Target, a chemosensory protein from Trichogramma (possibly one domain of it): MSTKCSYYFLLVLVALVALSSRASAQNAIDSMLQNRAFVERQISCITRNGPCDPIGKLIIRRLPDVLHNNCGSCNPFEKQAAENLIRFMQQNYPQEWARIRSIY

Starting antibody Fv, heavy and light chains: VH: EVQLQQSGAELVRPGASVKLSCKASGYNFKYLIIHWVKQTPVHGLEWIGAILPYVNVAVYNQKFKGKATLTADISSTTAYMELRSLTSEDSAVYFCISGPIEDDVDYWGQGTTLTVSS VL: DIVMTQSPSSLAVSAGEKVTLSCKSSQSLFAKFDKVDLLAWYQQKPGLSPTLLIYWASTRHSGVPDRFTGSGSGTDFTLTITSVQAEDLAVYYCKQYYGLPTFGGGTKLEIK

Computed backbone of the complex, before any changes:
């Protein structure tokens, strides 16, 4: 059974983006580096190189809309979070980002 | 199936800080999202913020930025809310709320009554 | 912020009567991806914590009696209680979770 989780998807995206942007970006980046294992585990799930936890499954459900529909089913918060996440991936995981775009 | 046990009632003086706790069980803690809500007769239920323990990152209602700080400790499966610079306006019942990240079903703690008095 | 407005603020009815509680949002709560409205209803009995009745505007949570029905879409939502029971004495809240969560002001239901 498919789970409806719009707010939780937004919270995960906002958390990832908040760690990489805005006026407190340095503290957010430092915190994200402590969570590198989390980020890379999600990338491994998304690129089909490892198992998916609940967070990875939520991300996979939204990826097609983000990539091919310009987040057309997103609310404004989700759209902004997705844009910032894309920028983060392009800057920090460019090879993995290319693979994600080829899979989805 | 998620159970939330909140810390007991608090009586504190204005200007002090207090740290409320919410211990969770019945699900893998790092995959919960823990929300905090304030209840008063005048304002009803107000959402304060939420934290994802897996990355220890919180999102706040702008009204409560600077007042509330949310943290989580995975090893003790406990979420915390610290309220600083307390005034009588902070007197309320505070609830923690949580459920599996994949569900729209949530469970409420029993509430913690905070009284701020001179 | 998405503003949630509930009406009436309170009402009293006899056991066995049907009641209808209104909840209106300042913007649509319809999630296009999920094809549901992200609105929940809660019951808070005196001295207790709120408990979930309805999510996705119309889906009853496990264990909630059939007399509770959620309906509506977009910006207008209704909780209907058919054949009200004595144990239904409570304040009823709606909550949107389309964006950062906000609650309605509540409707207090009393049983004569």
């Amino acid at each position: 059974m498919s789970t409806k989780c719009s707010y939780y998807f937004l919270l995960v995206l906002v958390a990832l983006v908040a760690l990489s942007s805005r006026a407190s970006a340095q503290n957010a980046i430092d915190s994200m580096l402590q969570n590198r294992a989390f980020v890379e585990r999600q990338i491994s799930c998304i690129t089909r190189n490892g198992p998916c936890d609940p967070i990875g499954k939520l991300i996979i459900r939204r990826l097609p809309d983000v990539l091919h529909n310009n987040c057309g089913s997103c609310n404004p918060f989700e759209k902004q979070a997705a844009e910032n996440l894309i920028r983060f991936m392009q800057q920090n995981y460019p090879q993995e980002w290319a693979r994600i775009r080829s899979i989805y | 199936e998620v159970q939330l046990q909140q810390s007991g009632a608090e009586l504190v003086r204005p200007g002090a800080s207090v740290k409320l706790s919410c211990k969770a069980s019945g699900y893998n803690f790092k995959y919960l999202i823990i929300h905090w809500v304030k209840q008063t007769p005048v304002h009803g239920l107000e959402w304060i913020g939420a934290i994802l323990p897996y990355v220890n990152v919180a999102v706040y209602n702008q009204k409560f930025k600077g007042k509330a700080t949310l943290t989580a400790d995975i090893s003790s499966t406990t979420a915390y809310m610290e309220l600083r610079s307390l005034t009588s306006e902070d007197s309320a019942v505070y609830f923690c709320i949580s459920g599996p990240i994949e569900d729209d079903v949530d469970y409420w703690g029993q509430g913690t009554t905070l009284t701020v008095s001179s | 912020d998405i503003v949630m407005t509930q009406s009436p603020s309170s009402l009293a009815v006899s056991a066995g009567e049907k009641v209808t509680l209104s909840c209106k949002s300042s913007q649509s709560l319809f999630a296009k991806f999920d094809k549901v409205d992200l609105l929940a209803w809660y019951q808070q009995k005196p001295g207790l914590s709120p408990t979930l009745l309805i999510y996705w505007a119309s889906t009853r949570h496990s264990g909630v009696p059939d007399r509770f029905t959620g309906s509506g879409s977009g910006t207008d939502f209704t909780l209907t209680i058919t054949s009200v029971q004595a144990e239904d004495l409570a304040v009823y809240y709606c909550k949107q979770y389309y964006g950062l969560p906000t609650f309605g002001g509540g409707t207090k239901l009393e049983i004569k």

Residues are numbered sequentially along each chain. All structures and outcomes here were computed, and none was tested at the bench.

In the starting design, the heavy chain lay against a hydrophobic stretch of the target running from Y7 to L19, and against target F38, R41 and D53 to I55. The light chain reached target S6, Y7, R61, R62, S73 and N75. Each mutant was built on the best design so far, called the reference, and compared with it.

Heavy-chain Y54F loosened the predicted grip on the target. In CDR-H2, Y54 had packed against target F38 and I55 and hydrogen-bonded to target R41. The mutant could not be placed reliably. Phenylalanine keeps the ring and lacks only the hydroxyl, which suggests that the polar tip mattered.

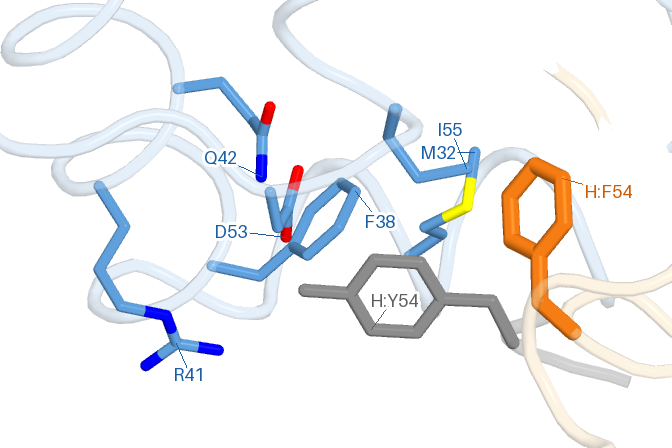
Heavy-chain Y54F near target F38, R41 and I55, with the old side chain gray, the new one orange and target residues blue. Dashes in these pictures mark polar contacts in a single prediction; a bond that most other predictions lack is treated as absent in the text.

With heavy-chain D104E + light-chain A31V, predicted binding appeared enhanced. In CDR-H3, D104 had grazed target K4 and C5, and the longer glutamate grazed C5, S6 and Y7. In CDR-L1, A31 had only brushed target S6, whereas valine packed against C5 and S73. Heavy-chain A50 also gained contact with target L11. Extra reach may have helped, but the two effects could not be separated. This mutant became the reference.

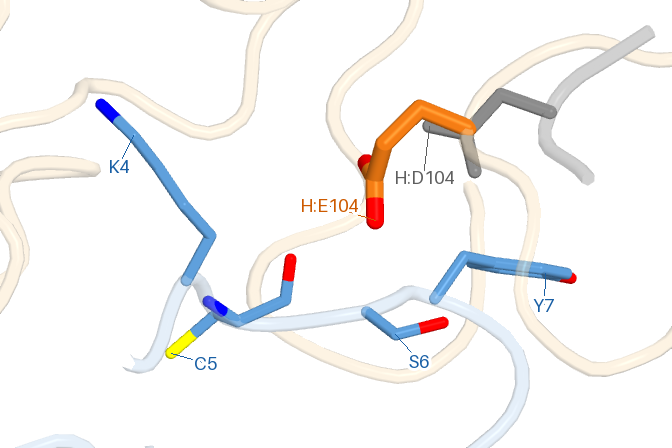
Heavy-chain D104E beside target K4, C5, S6 and Y7.

Swapping in heavy-chain Y27T + V55W and light-chain G99A gave a weaker predicted binder. Heavy-chain V55 had rested on target L19 and F38, and tryptophan added L16, Q42 and I55. The alanine in CDR-L3 packed on target F77, while the threonine in CDR-H1 lost the tyrosine's faint touch on target P54. Heavy-chain Y31 also came away from target I55. A wider footprint at one position did not make a better interface overall.

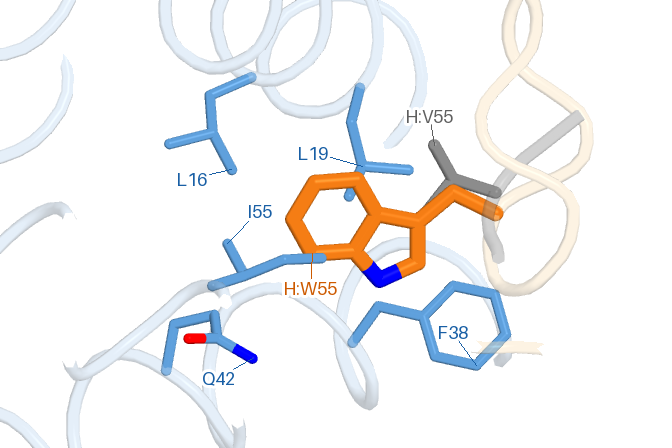
Heavy-chain V55W among target L16, L19, F38, Q42 and I55.

In the heavy-chain Y31M + V55M and light-chain D34F mutant, the predicted interaction was greatly weakened. No dependable pose emerged. In the reference, heavy-chain Y31 covered target D53, P54 and I55, while light-chain D34 hydrogen-bonded to target T3, S73 and the backbone of C5. Phenylalanine cannot make those bonds, though either methionine could also have contributed.

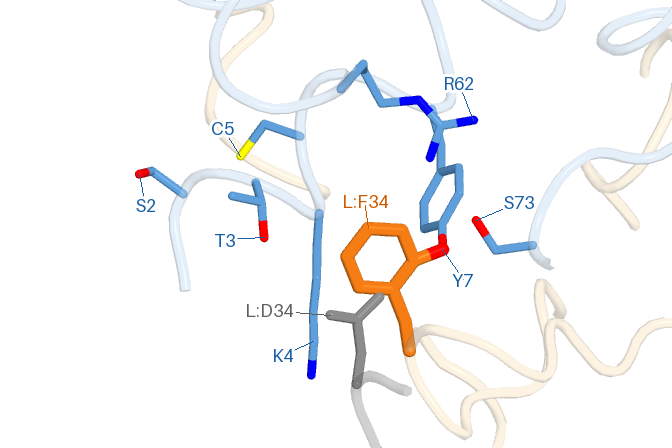
Light-chain D34F near target T3, K4, C5 and S73.

With heavy-chain V55I + light-chain G99L in place, predicted binding fell. Isoleucine kept target F38 but traded L19 for N35. Leucine packed against target N75, which glycine had hardly reached, and heavy-chain I101 lost target V12. The larger residue at heavy-chain 55 may have fitted less well, but it was not tested alone.

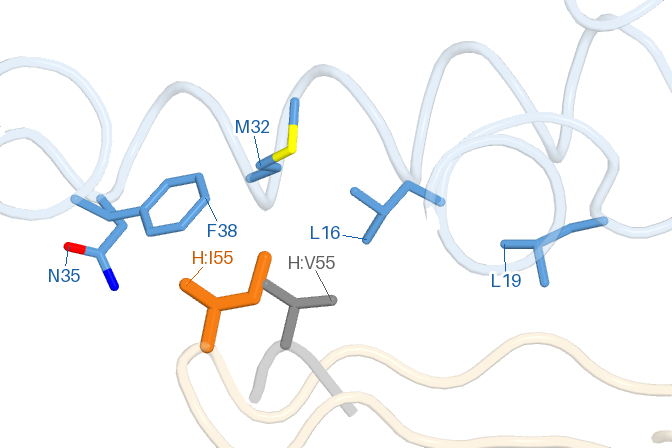
Heavy-chain V55I near target L19, N35 and F38.

The effect of heavy-chain S98I was a much looser predicted hold. S98, at the base of CDR-H3, had made only marginal contact with target Y8, and the mutant had no reliable pose. A bulkier, branched side chain may have crowded that tyrosine or altered the loop.

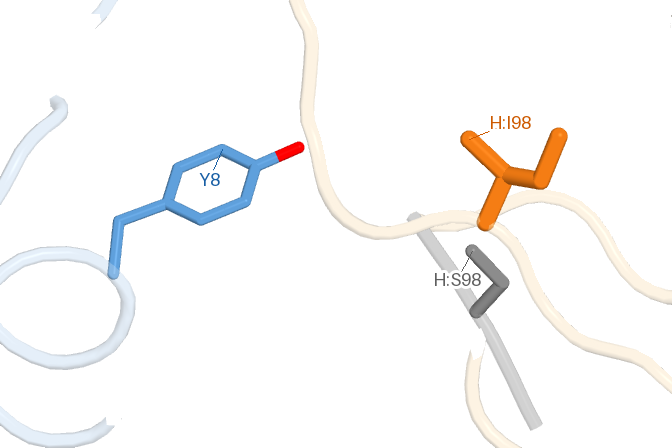
Heavy-chain S98I beside target Y8.

Heavy-chain L52R sharply loosened the predicted grip. This CDR-H2 leucine had lightly touched target A15 and I55, and with arginine the complex could not be modelled convincingly. The surrounding target surface is hydrophobic, so the likely cost was burying a long, charged side chain without a partner.

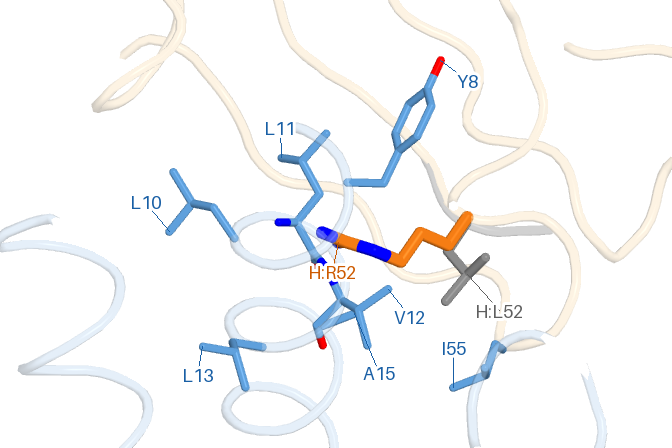
Heavy-chain L52R laid onto the reference pose, near target L11, V12, A15 and I55.

With heavy-chain Y31G + V59G and light-chain F33I, predicted binding appeared greatly diminished. The glycines removed the side chains that had covered target D53 to I55 and V14. Isoleucine replaced a CDR-L1 ring that had lain against target N69, G72 and S73. The pose became uncertain, plausibly because three patches lost packing surface at once.

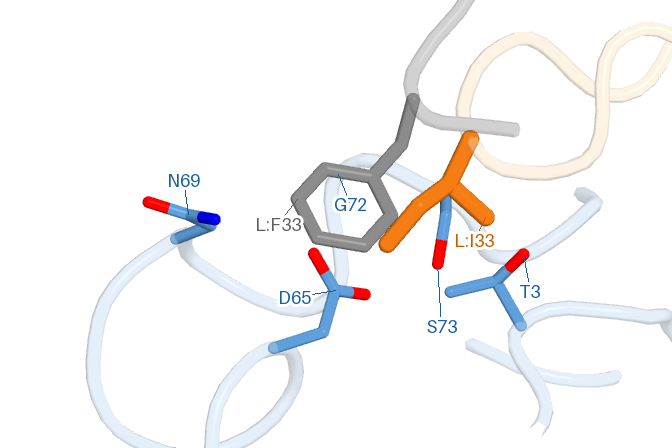
Light-chain F33I near target N69, G72 and S73.

Introducing heavy-chain Y31F + light-chain D34S produced a weaker predicted binder. Phenylalanine still packed on target D53, P54 and I55 and added a backbone hydrogen bond with target Y8. Serine, however, kept no steady contact where aspartate had made its hydrogen bonds. The pose shifted, and the heavy chain lost contacts with target V12 and L19. The missing aspartate is a plausible cause, although the tyrosine hydroxyl went with it.

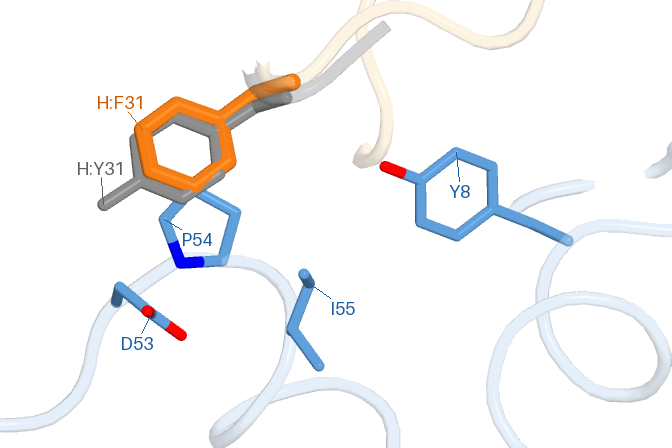
Heavy-chain Y31F with target Y8, D53, P54 and I55.

In the heavy-chain I33Y and light-chain V36D + G99I mutant, the modelled interaction was much weaker. Heavy-chain I33 had nestled against target Y8 and L11, where tyrosine may have been too large. Light-chain V36 had packed on target K4, and G99 had skimmed target L10, N75 and F77. With no trustworthy pose, the loss could not be traced to one substitution.

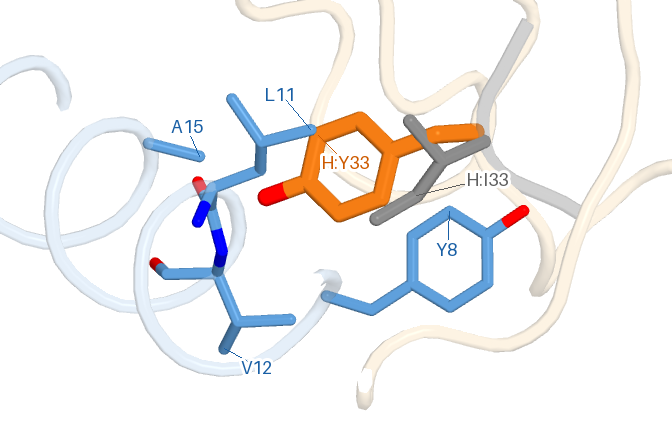
Heavy-chain I33Y laid onto the reference pose, near target Y8, L11, V12 and A15.

With heavy-chain Y31T + I33L and light-chain D34N, predicted binding dropped steeply, and the pose was left unresolved. Threonine removed the ring over target P54, leucine changed the branching next to target Y8 and L11, and asparagine removed a charge near target K4. The latter two are conservative substitutions, but any of the three could have mattered.

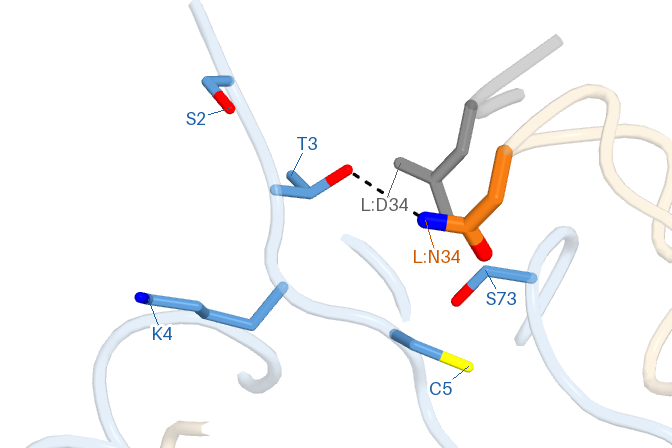
Light-chain D34N near target T3, K4, C5 and S73.

For heavy-chain Y31A + light-chain G99R, the predicted hold was far looser. Alanine gave up most of the surface that had covered target D53 to I55, while arginine brought a charge close to the nonpolar target L10 and F77. Both seem poor matches, and the mutant settled into no clear pose.

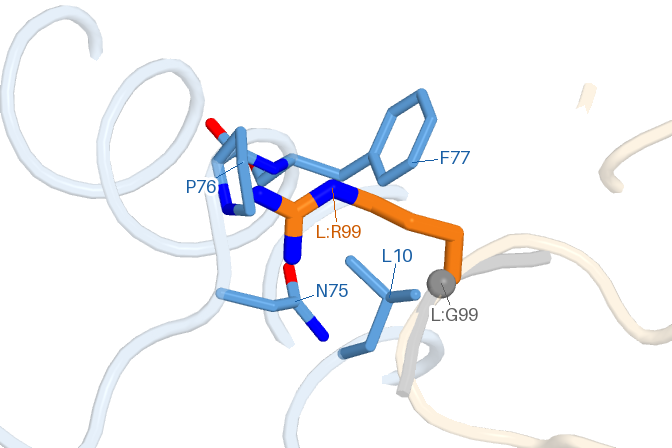
Light-chain G99R laid onto the reference pose, near target L10, N75 and F77.

Heavy-chain I33W + S98I greatly loosened the predicted grip. Both substitutions added bulk beside target Y8, and no credible pose was found. S98I had already caused a large drop by itself, so this mutant said little about the tryptophan.

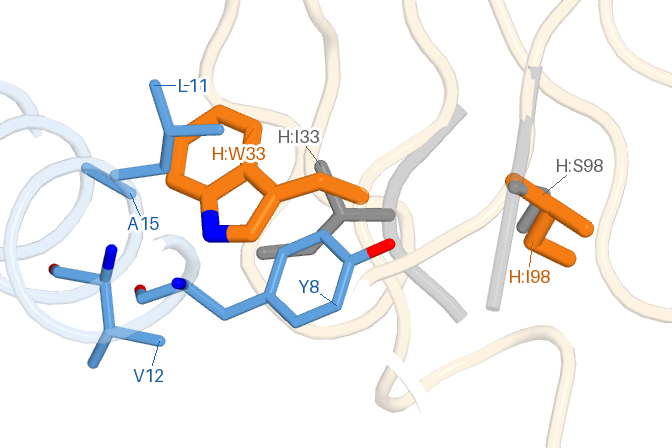
Heavy-chain I33W + S98I laid onto the reference pose, near target Y8 and L11.

In the presence of heavy-chain P100K and light-chain V31A + G99L, predicted binding appeared enhanced. Leucine packed against target N75 and F77, a suitable setting for a nonpolar side chain. The CDR-H3 lysine, like the proline, only grazed target Y8, so any benefit may have come through loop shape. Light-chain 31 returned to alanine and lost its contacts, while its neighbors K32 and F33 gained target S73 and R61/R62, respectively. G99L had earlier been part of a weaker mutant, so it could not simply be given the credit. All three substitutions entered the new reference, alongside heavy-chain D104E.

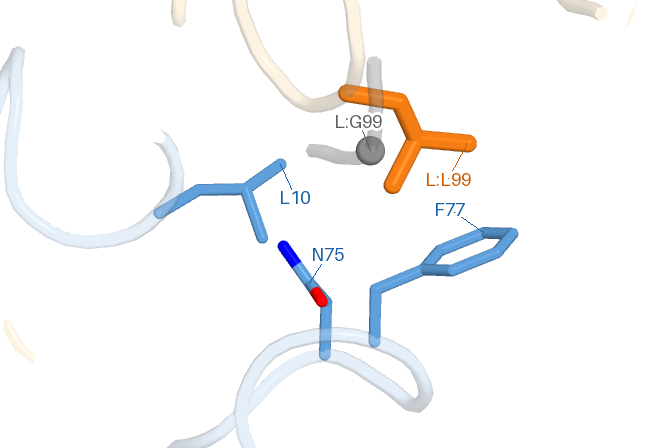
Light-chain G99L beside target L10, N75 and F77.

Swapping in heavy-chain I33M and light-chain F33Y + D34H gave a far weaker predicted binder. In the new reference, heavy-chain I33 packed on target Y8, light-chain F33 lay against target R61, R62, D65 and S73, and light-chain D34 formed a salt bridge with R61. Histidine would forfeit that charge pairing. The mutant had no reliable pose in which to check this or the other two substitutions.

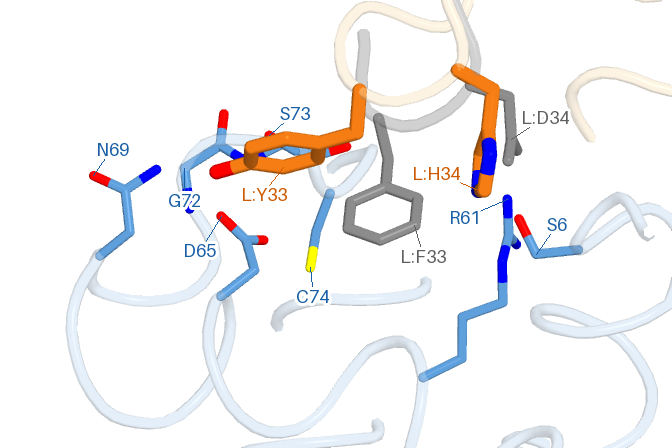
Light-chain F33Y + D34H laid onto the reference pose, near target S6, R61, D65 and S73.

In the light-chain L99R mutant, the predicted interaction was severely weakened. Leucine had packed on target N75 and F77. Arginine kept F77 but met L16 in a shifted pose, and heavy-chain Y31 lost its hydrogen bond to target D53. As a single substitution, this suggested that the largely nonpolar patch accommodated a long, charged side chain poorly.

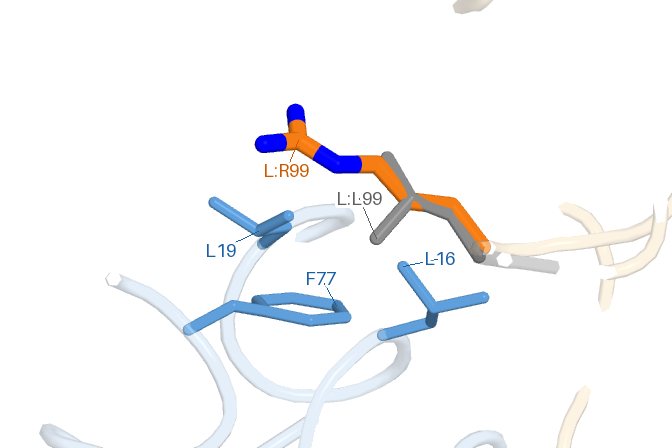
Light-chain L99R near target L16, L19 and F77, with the old binder laid onto the new pose.

With heavy-chain G99S in place, predicted binding rose. This CDR-H3 position just brushed target Y8 both before and after, so its own contacts did not explain the gain. Elsewhere, light-chain K95 gained a hydrogen bond to target Y8, heavy-chain L52 packed on target V12, and heavy-chain Y54 took over from Y31 in bonding to target D53. Serine is less flexible than glycine and may have steadied the loop. This mutant became the reference.

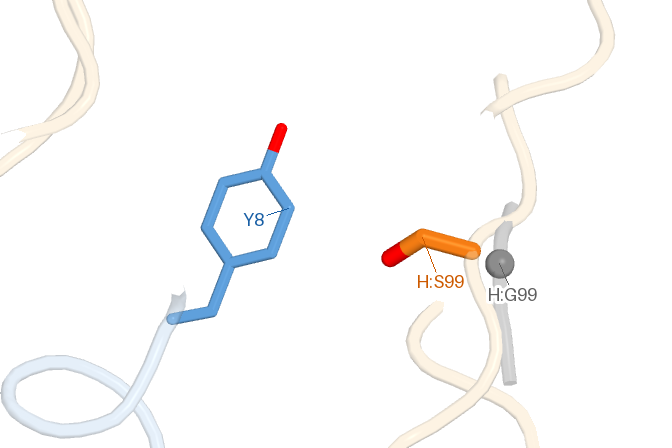
Heavy-chain G99S beside target Y8.

For heavy-chain Y54I and light-chain Y98F + L99G, the predicted hold was looser. Isoleucine kept target F38 but lost I55 and the hydrogen bonds to R41 and D53. Light-chain F98 preserved both the packing and the backbone hydrogen bond with target N75. Glycine gave up leucine's packing on target L10 and F77. The losses at heavy-chain 54 agreed with the Y54F result, though the glycine may have contributed too.

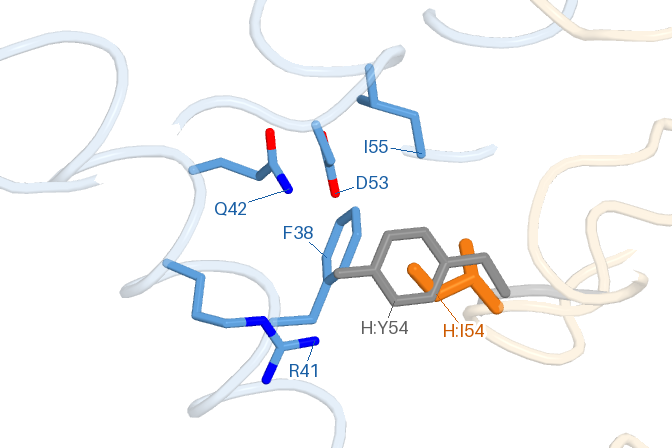
Heavy-chain Y54I near target F38, R41, D53 and I55.

The best design overall carried heavy-chain G99S + P100K + D104E and light-chain G99L. It was predicted to bind far better than the start, with a confidently modelled interface.

Final sequence: VH: EVQLQQSGAELVRPGASVKLSCKASGYNFKYLIIHWVKQTPVHGLEWIGAILPYVNVAVYNQKFKGKATLTADISSTTAYMELRSLTSEDSAVYFCISSKIEDEVDYWGQGTTLTVSS VL: DIVMTQSPSSLAVSAGEKVTLSCKSSQSLFAKFDKVDLLAWYQQKPGLSPTLLIYWASTRHSGVPDRFTGSGSGTDFTLTITSVQAEDLAVYYCKQYYLLPTFGGGTKLEIK

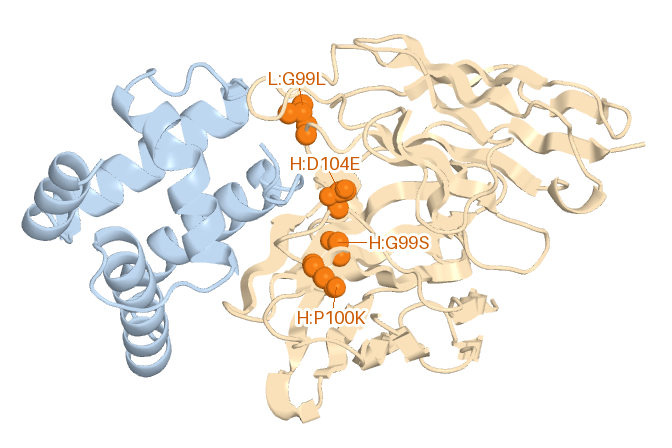
The final complex, with the target pale blue, the binder pale orange and side chains that differ from the start as orange spheres.

Taken together, the predictions favored nonpolar side chains along the target helix from L11 to L19, supplied by heavy-chain W47, A50, L52, V55, V57 and V59. Target Y7 and Y8 were held by heavy-chain I33, H35 and E104 and light-chain W56, K95 and Y97. Heavy-chain I101 linked two patches, bonding through its backbone to target S6 and packing on P54 and I55. Many of these positions were never varied, so their roles rest on modelled contacts alone.

Around that core, the predictions favored tyrosine at heavy-chain 54, with a ring for target F38 and I55 and a hydroxyl for R41 and D53. They favored small polar serines at heavy-chain 98 and 99, and leucine at light-chain 99 against target L10 and F77. Heavy-chain Y31 over target P54, light-chain F33 against target R61 and R62, and an acidic light-chain D34 opposite R61 also appeared worth keeping, though they were changed only in combinations.

The clearest things to avoid were arginine at heavy-chain 52 or light-chain 99, isoleucine at heavy-chain 98, and loss of the heavy-chain Y54 hydroxyl. Every mutant that replaced heavy-chain I33 or enlarged heavy-chain V55 was also predicted to bind less well, always with other substitutions present.